The target is the luxR-type helix-turn-helix domain of the quorum-sensing regulator RhlR from Pseudomonas aeruginosa.

Target sequence: LMSNPVCLSHREREILQWTADGKSSGEIAIILSISESTVNFHHKNIQKKFDAPNKTLAAAYAAALG

Starting minibinder sequence: SNDDDDDIAWNASSQRISGVIGELLDAIDDGAPPSVIEKYIRRLRGLSDEPDFRKVLRSVIKMLGPNNPELVAILKEILAEVA

Folding the sequences together gives this model.
Amino acid sequence: LMSNPVCLSHREREILQWTADGKSSGEIAIILSISESTVNFHHKNIQKKFDAPNKTLAAAYAAALG
Amino acid sequence: SNDDDDDIAWNASSQRISGVIGELLDAIDDGAPPSVIEKYIRRLRGLSDEPDFRKVLRSVIKMLGPNNPELVAILKEILAEVA
Repeated sequence: LMSNPVCLSHREREILQWTADGKSSGEIAIILSISESTVNFHHKNIQKKFDAPNKTLAAAYAAALG
Repeated sequence: SNDDDDDIAWNASSQRISGVIGELLDAIDDGAPPSVIEKYIRRLRGLSDEPDFRKVLRSVIKMLGPNNPELVAILKEILAEVA
């Protein structure tokens, strides 16, 4: 029942969707009213969650956003 | 590998530390009540036995710098208490 291999927080999902839409970290920071360093921190956490199968993660990002 | 992949498996706790910091940061940014912020601080302190705890906190302080002064103040206080 808890077999979800990657769990993205609500904020992490928001950031990934804007990234897929082509927004820069600075643009995302403005959109979400948070600092650009906060956006970069979340990008890093997302990358760590997916680090072990990076190529597979590109497909998983697309599926999770879809 | 230069212990990166094995450390990632062994560093599941580093991922947990970073995750709790992310939740604390989001709570601060959202203006959460002090009881919610204190809950995340307590969870973060509960991870202080992890082998990379201080290293992760210092890395986050450097990354988040002057742009996140409330979070950084909290992390520095925790580092002072753990030292």

Every structure and outcome described here is a computed prediction, and none has been measured in an experiment.

The first mutant combines I8H, L64G and N67S. In the starting binder, L64 rests against target S37 and F41, N67 touches target S35, and I8 has no lasting contact. Together, the mutations are predicted to make the binder bind far worse. The mutant cannot be placed reliably on the target. Glycine may cost both packing and helix stability, but the three effects cannot be separated. The starting design remains the parent, the best design so far and the basis for the next mutant.

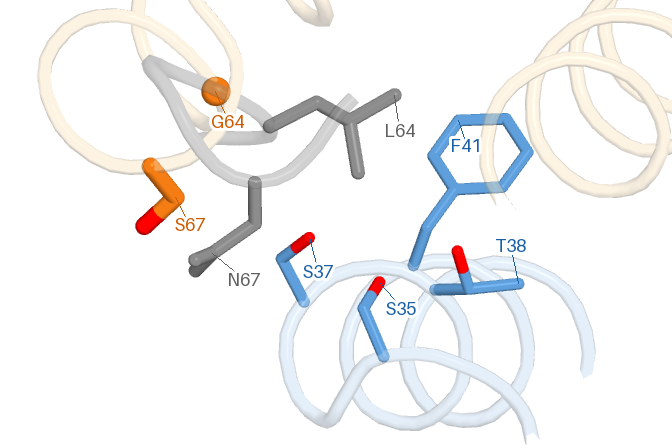
L64G and N67S are shown with target S35, S37, T38 and F41, with old side chains in gray, new ones in orange and target residues in blue. Only one of the repeated predictions is pictured each time, with dashes for its possible hydrogen bonds; the discussion ignores those that don't recur across predictions.

Q15L changes a glutamine in the binder's second helix that only grazes target K48 and K49. The binder with Q15L is predicted to outbind the parent. Leucine packs against target N45, K48 and K49, and binder W10 gains contact with target K44. Lysine has a long hydrocarbon stem beneath its charge, and these stems probably suit a nonpolar neighbor. Q15L is carried forward.

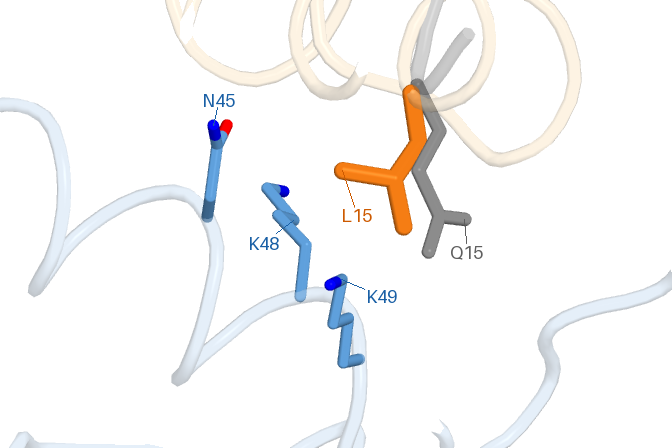
Q15L is shown with target N45, K48 and K49.

G19S adds a small polar side chain where glycine lightly touches target N45. If this mutation is made, the binder is expected to bind about equally well. Serine brushes target N45 and K49. Binder D29 gains a salt bridge to target R11, while binder L15, M63 and N68 lose contacts, so the changes may cancel. The parent is kept.

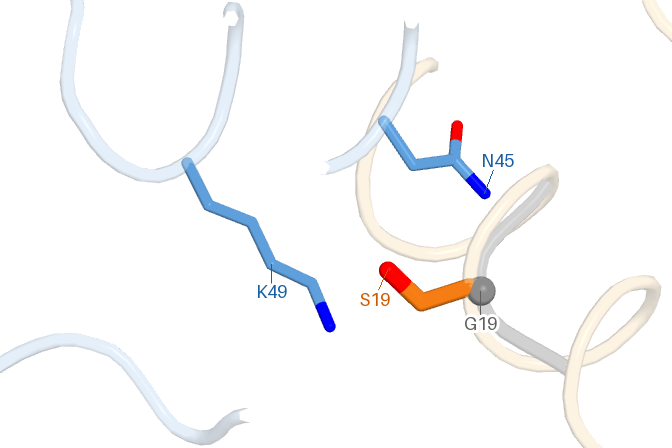
G19S is shown with target N45 and K49.

The D7Y mutant replaces an aspartate in the binder's first helix that forms a salt bridge with target K44. Compared with the parent, it is predicted to be the weaker binder. Tyrosine finds no steady partner. Binder D6 takes over the bridge, but binder L15 and L25 lose some packing, suggesting that the cost spreads beyond the mutated site. D7Y is dropped.

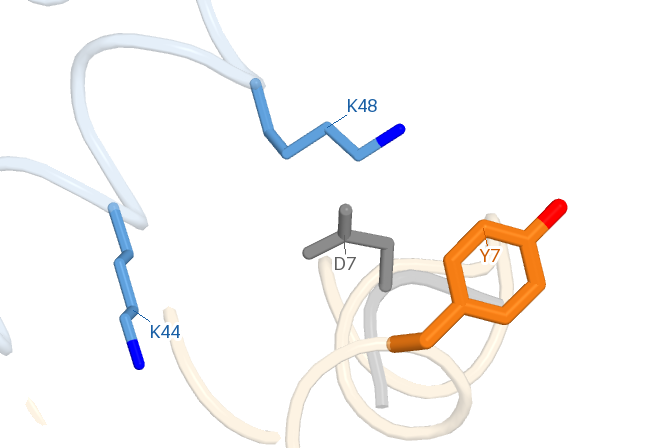
D7Y is shown with target K44 and K48.

G19S now comes with P34D and K39R. Binder G19 skims target N45, while P34 and K39, in the third helix, make no stable target contact. The combination makes predicted binding slightly better. Serine again only brushes target N45 and K49, the other new residues stay off the target, and binder W10 leaves target K44. The contacts do not explain the gain. All three mutations enter the parent.

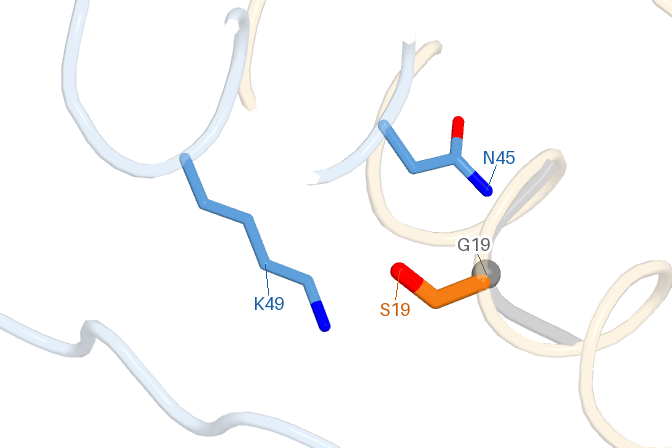
G19S is shown in this combination with target N45 and K49.

The next mutant carries S18K, D26N and D30L. Binder S18 hydrogen bonds to target N45, D26 and D30 form salt bridges with target R11, and D26 also hydrogen bonds to target H42. This binder is predicted to underperform the parent by a wide margin. No dependable binding arrangement emerges. Removing acids and adding a lysine may be unfavorable against a surface rich in basic residues, though no single mutation can be blamed. None is kept.

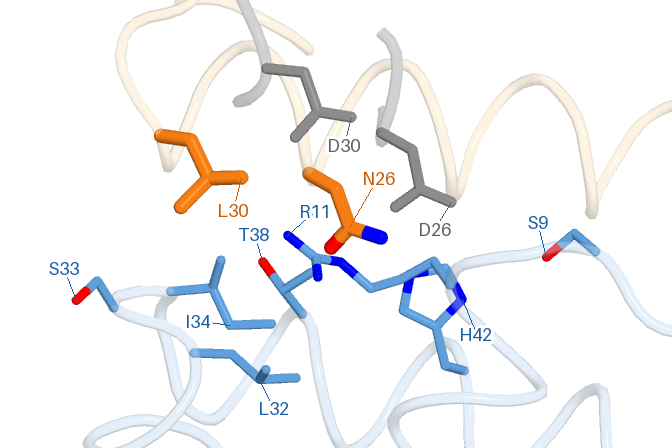
D26N and D30L are shown with target residues including R11, I34 and H42.

D26R reverses the charge of the binder aspartate that pairs with target R11 and hydrogen bonds to target H42. If it is made, the binder is expected to bind far worse. The modelled placement is too uncertain to supply new contacts. Repulsion between the new arginine and target R11 is a plausible cause. The parent stands.

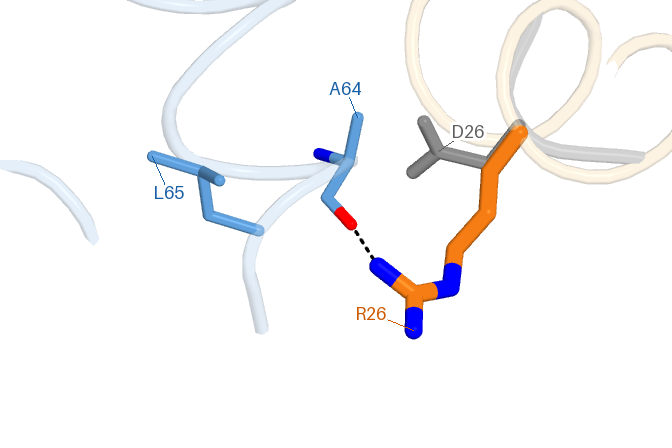
D26R is shown with target A64 and L65, with the old binder laid onto the new pose.

Another mutant is built with D5W, S18H and M63L. In the parent, D5 has no steady contact, S18 bonds to target N45, and M63 lies against target N40 and F41. The mutant is predicted to be much the weaker binder. Its H18 packs against target F41 and N45 and keeps a backbone hydrogen bond, L63 touches only F41, and W5 remains free. Binder L64 loses contact with F41, so disturbed packing around that ring may contribute. The set is discarded.

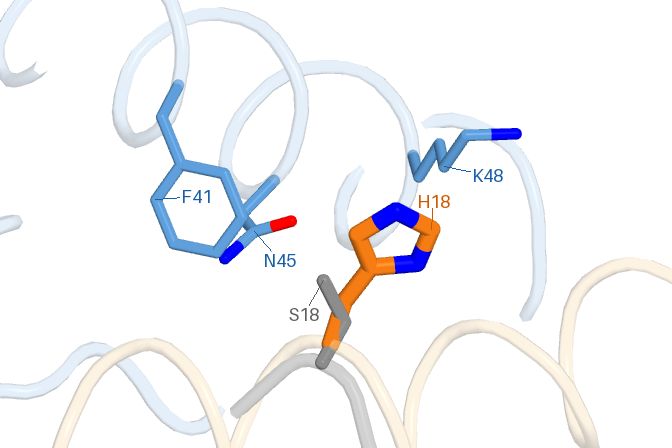
S18H is shown with target F41, N45 and K48.

S18H is then made alone, replacing the serine that bonds to target N45 through both side chain and backbone. The mutation makes the binder bind worse in the prediction. Histidine leans on N45 without those hydrogen bonds, and binder L15 loses its packing against target N45 and K48. New salt bridges from binder D6 apparently fail to compensate. The ring is probably too bulky here, and serine stays.

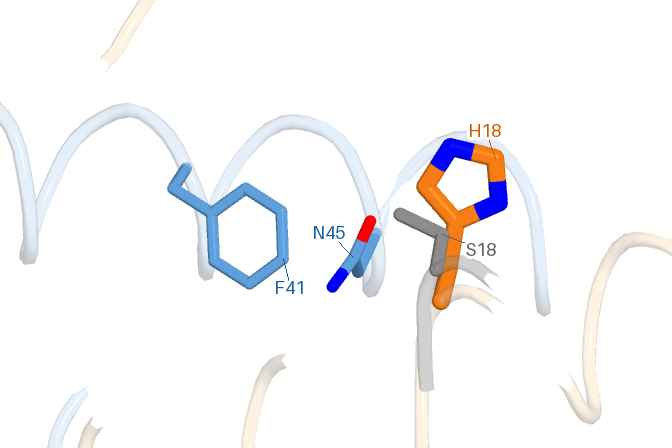
S18H is shown with target F41 and N45.

D5I, L15I and D29Y come together. Binder D5 lacks a regular partner, L15 lies against target N45, K48 and K49, and D29 touches target I34. The resulting binder is predicted to underperform the parent. Its Y29 packs against target I34 and T38 and hydrogen bonds to target S35 and T38, while I5 stays unengaged. Binder I15 reaches the lysines but not N45, and binder S18 loses a hydrogen bond to N45. Those losses may outweigh the tyrosine's gains, although no mutation is isolated. The parent is unchanged.

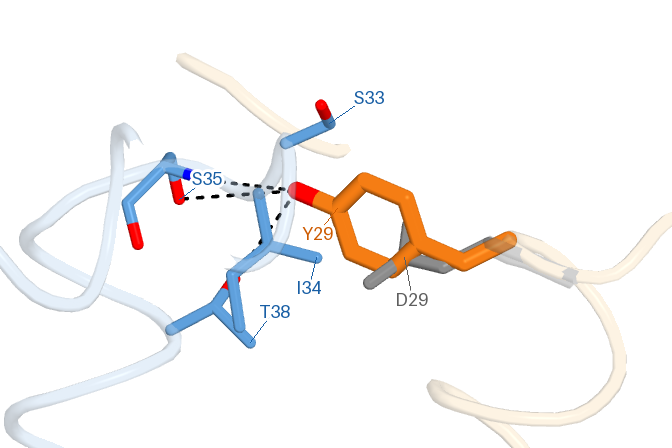
D29Y is shown with target S33, I34, S35 and T38.

L15Q, I17V and S18T all fall in the binder's second helix. L15 contacts target N45, K48 and K49, I17 has no lasting target contact, and S18 bonds to N45. If all three are made, the binder is expected to bind about as well as before. Glutamine contacts both lysines and bonds to the K48 backbone. Threonine preserves the N45 bonds and reaches target F41, and binder W10 settles against target F41, K44 and N45. These additions may offset losing leucine. The mutant is not adopted.

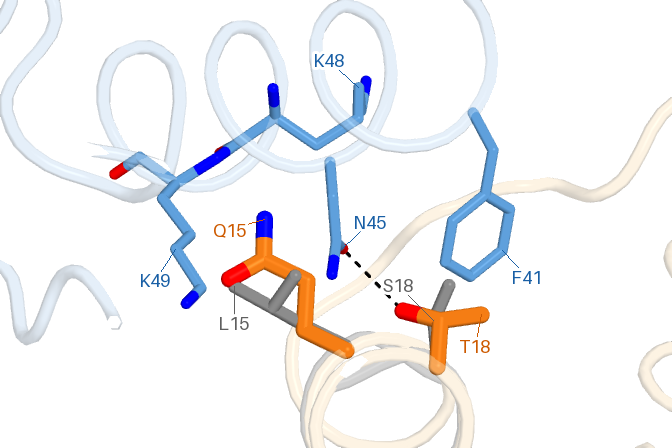
L15Q and S18T are shown with target F41, N45, K48 and K49.

The D26W mutant puts a large aromatic ring in place of the aspartate that engages target R11 and H42. It is predicted to be a slightly stronger binder than the parent. Tryptophan spreads across target R11, I15, L32, I34 and H42. Binder S19 now hydrogen bonds to target E12 and K49, and binder G22 makes a backbone hydrogen bond to H42. Covering this partly hydrophobic patch probably just outweighs losing the salt bridges from binder D26 and D30 to R11. D26W joins the parent.

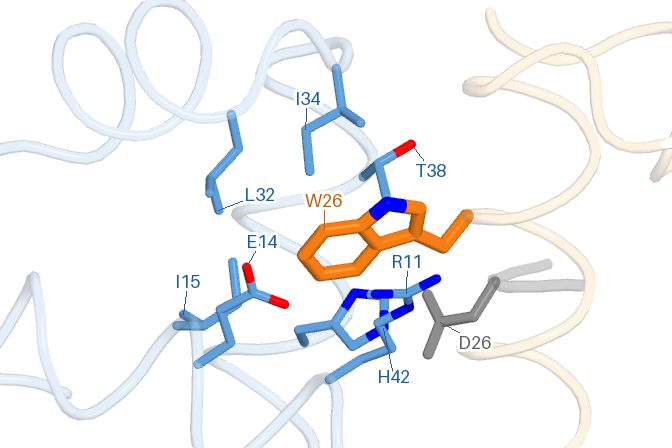
D26W is shown with target residues including R11, I15, L32, I34 and H42.

W26D, I37V and N68E follow. Binder W26 covers the patch around target I15 and I34, N68 hydrogen bonds to target S37, and binder I37 has no steady target contact. These mutations make predicted binding worse. The binder shifts on the target, with D26 contacting target R11 and H42, E68 bonding to target T38, and V37 making no stable contact. The hydrogen bonds from binder S19 and G22 disappear. Uncovering the patch may contribute, and the parent is retained.

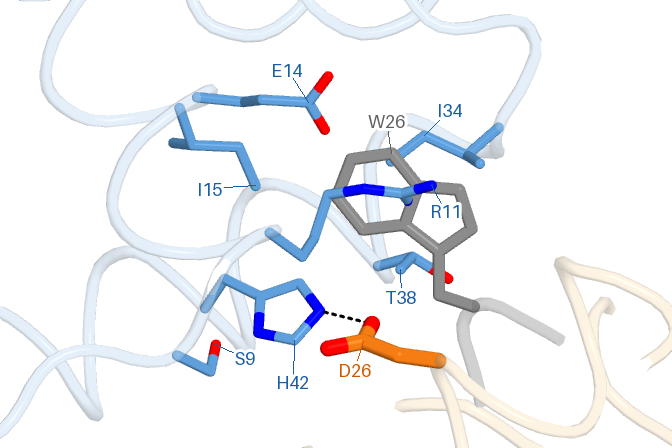
W26D is shown with target residues including R11, I15, I34 and H42.

W26D and N68E are also combined with L25I. In the parent, L25 sits against target T38 and F41, W26 covers its patch, and N68 bonds to target S37. This binder is predicted to fall short of the parent. Its I25 retains only F41, E68 grazes T38, and D26 restores the salt bridge to target R11. Binder S19 and G22 again lose their hydrogen bonds. This fits a preference for tryptophan at position 26, though the other mutations may share the cost. None is carried forward.

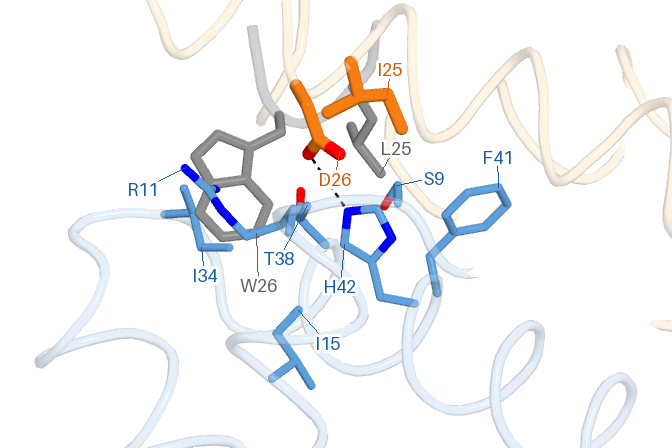
W26D and L25I are shown with target residues including R11, T38, F41 and H42.

I21A shortens a binder side chain that rests on target F41. If it is made, the binder is expected to bind about equally well. Alanine hardly reaches the ring, and binder L15 picks up a contact with target V6. Other binder residues around F41 may provide enough cover without the isoleucine. The parent keeps I21.

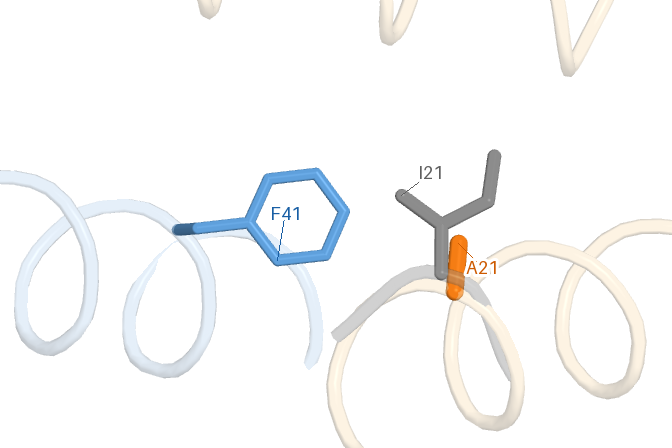
I21A is shown with target F41.

The S19V mutant replaces the binder serine that hydrogen bonds to target E12 and K49. It is predicted to be a far weaker binder than the parent. Valine only skims target E12, N45 and K49, although binder E23 gains a salt bridge to target R11. A branched, nonpolar side chain probably fits poorly beside charged groups to which it cannot hydrogen bond. Serine is kept.

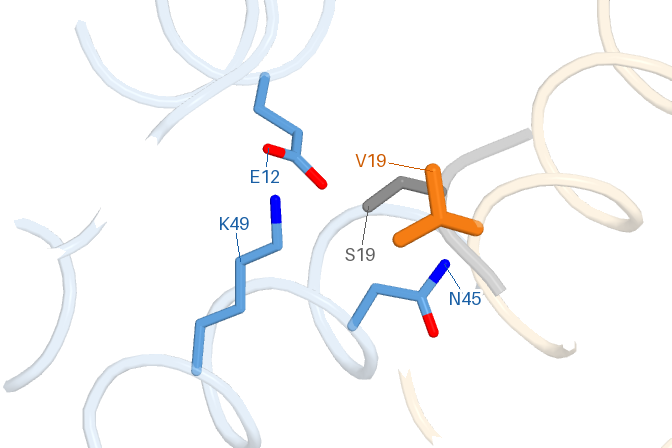
S19V is shown with target E12, N45 and K49.

L15Q, made alone, restores the starting glutamine where binder L15 lies along target K48 and K49. The mutation is predicted to make the binder bind far worse. Glutamine contacts only K49, binder S18 loses a hydrogen bond to target N45, and binder S19 loses its bonds to target E12 and K49. Leucine may help seat this stretch of helix. The earlier tolerance of L15Q could reflect its companion mutations or the different parent. Leucine stays.

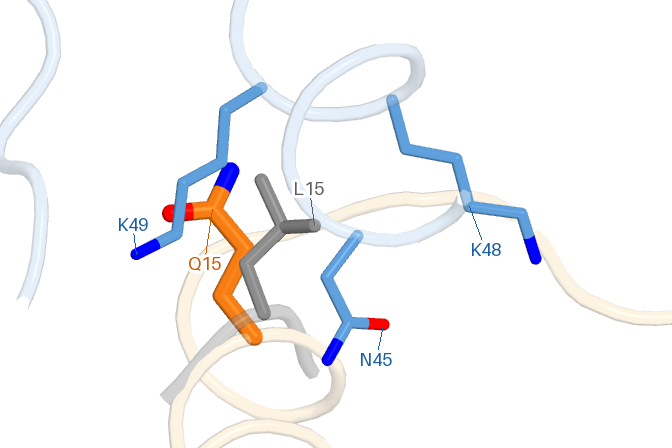
L15Q is shown with target N45, K48 and K49.

S18T, S19H and D29L each alter a hydrogen-bonding binder residue. S18 bonds to target N45, and S19 to target E12 and K49. In this parent, D29 bonds to target S35 and T38 while touching target I34. The mutant is predicted to underperform the parent greatly. Its position on the target is unresolved. Since S18T appeared in a tolerated combination, bulk at position 19 or lost polarity at position 29 seems the likelier cause, but neither is isolated. The set is dropped.

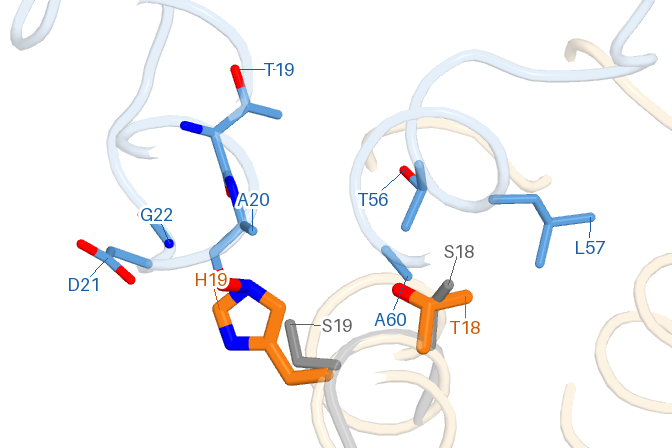
S19H and S18T are shown with target residues including T19, D21, T56 and L57, with the old binder laid onto the new pose.

The best design overall carries Q15L, G19S, D26W, P34D and K39R. It is predicted to bind far better than the starting design, and its interface is modelled with moderate confidence.

Final sequence: SNDDDDDIAWNASSLRISSVIGELLWAIDDGAPDSVIERYIRRLRGLSDEPDFRKVLRSVIKMLGPNNPELVAILKEILAEVA

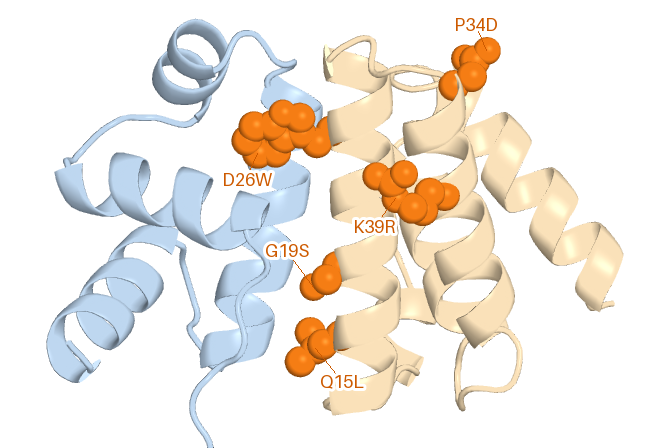
The final complex is shown with the target in pale blue, the binder in pale orange and the side chains that differ from the start as orange spheres.

Against this target, the predictions favor a binder whose second helix carries most of the interface. They prefer leucine at binder position 15, along target K48 and K49. Position 18 suits a small hydroxyl side chain that bonds to target N45, and position 19 suits a small residue, with serine able to reach target E12 and K49. At position 26, tryptophan over target R11, I15, L32, I34 and H42 has a slight edge over aspartate.

The favored design also surrounds target F41 with nonpolar binder residues I21, L25, V60 and M63, of which I21 can shrink to alanine with little predicted effect. Binder D29 and N68 supply hydrogen bonds around target S35, S37 and T38, though both were changed only alongside other mutations, so their individual worth is uncertain.

The predictions disfavor arginine at binder position 26, histidine at 18, valine at 19, tyrosine at 7 and a lone return to glutamine at 15. More tentatively, they count against combinations that strip the side chain from binder position 64 or place glutamate at 68.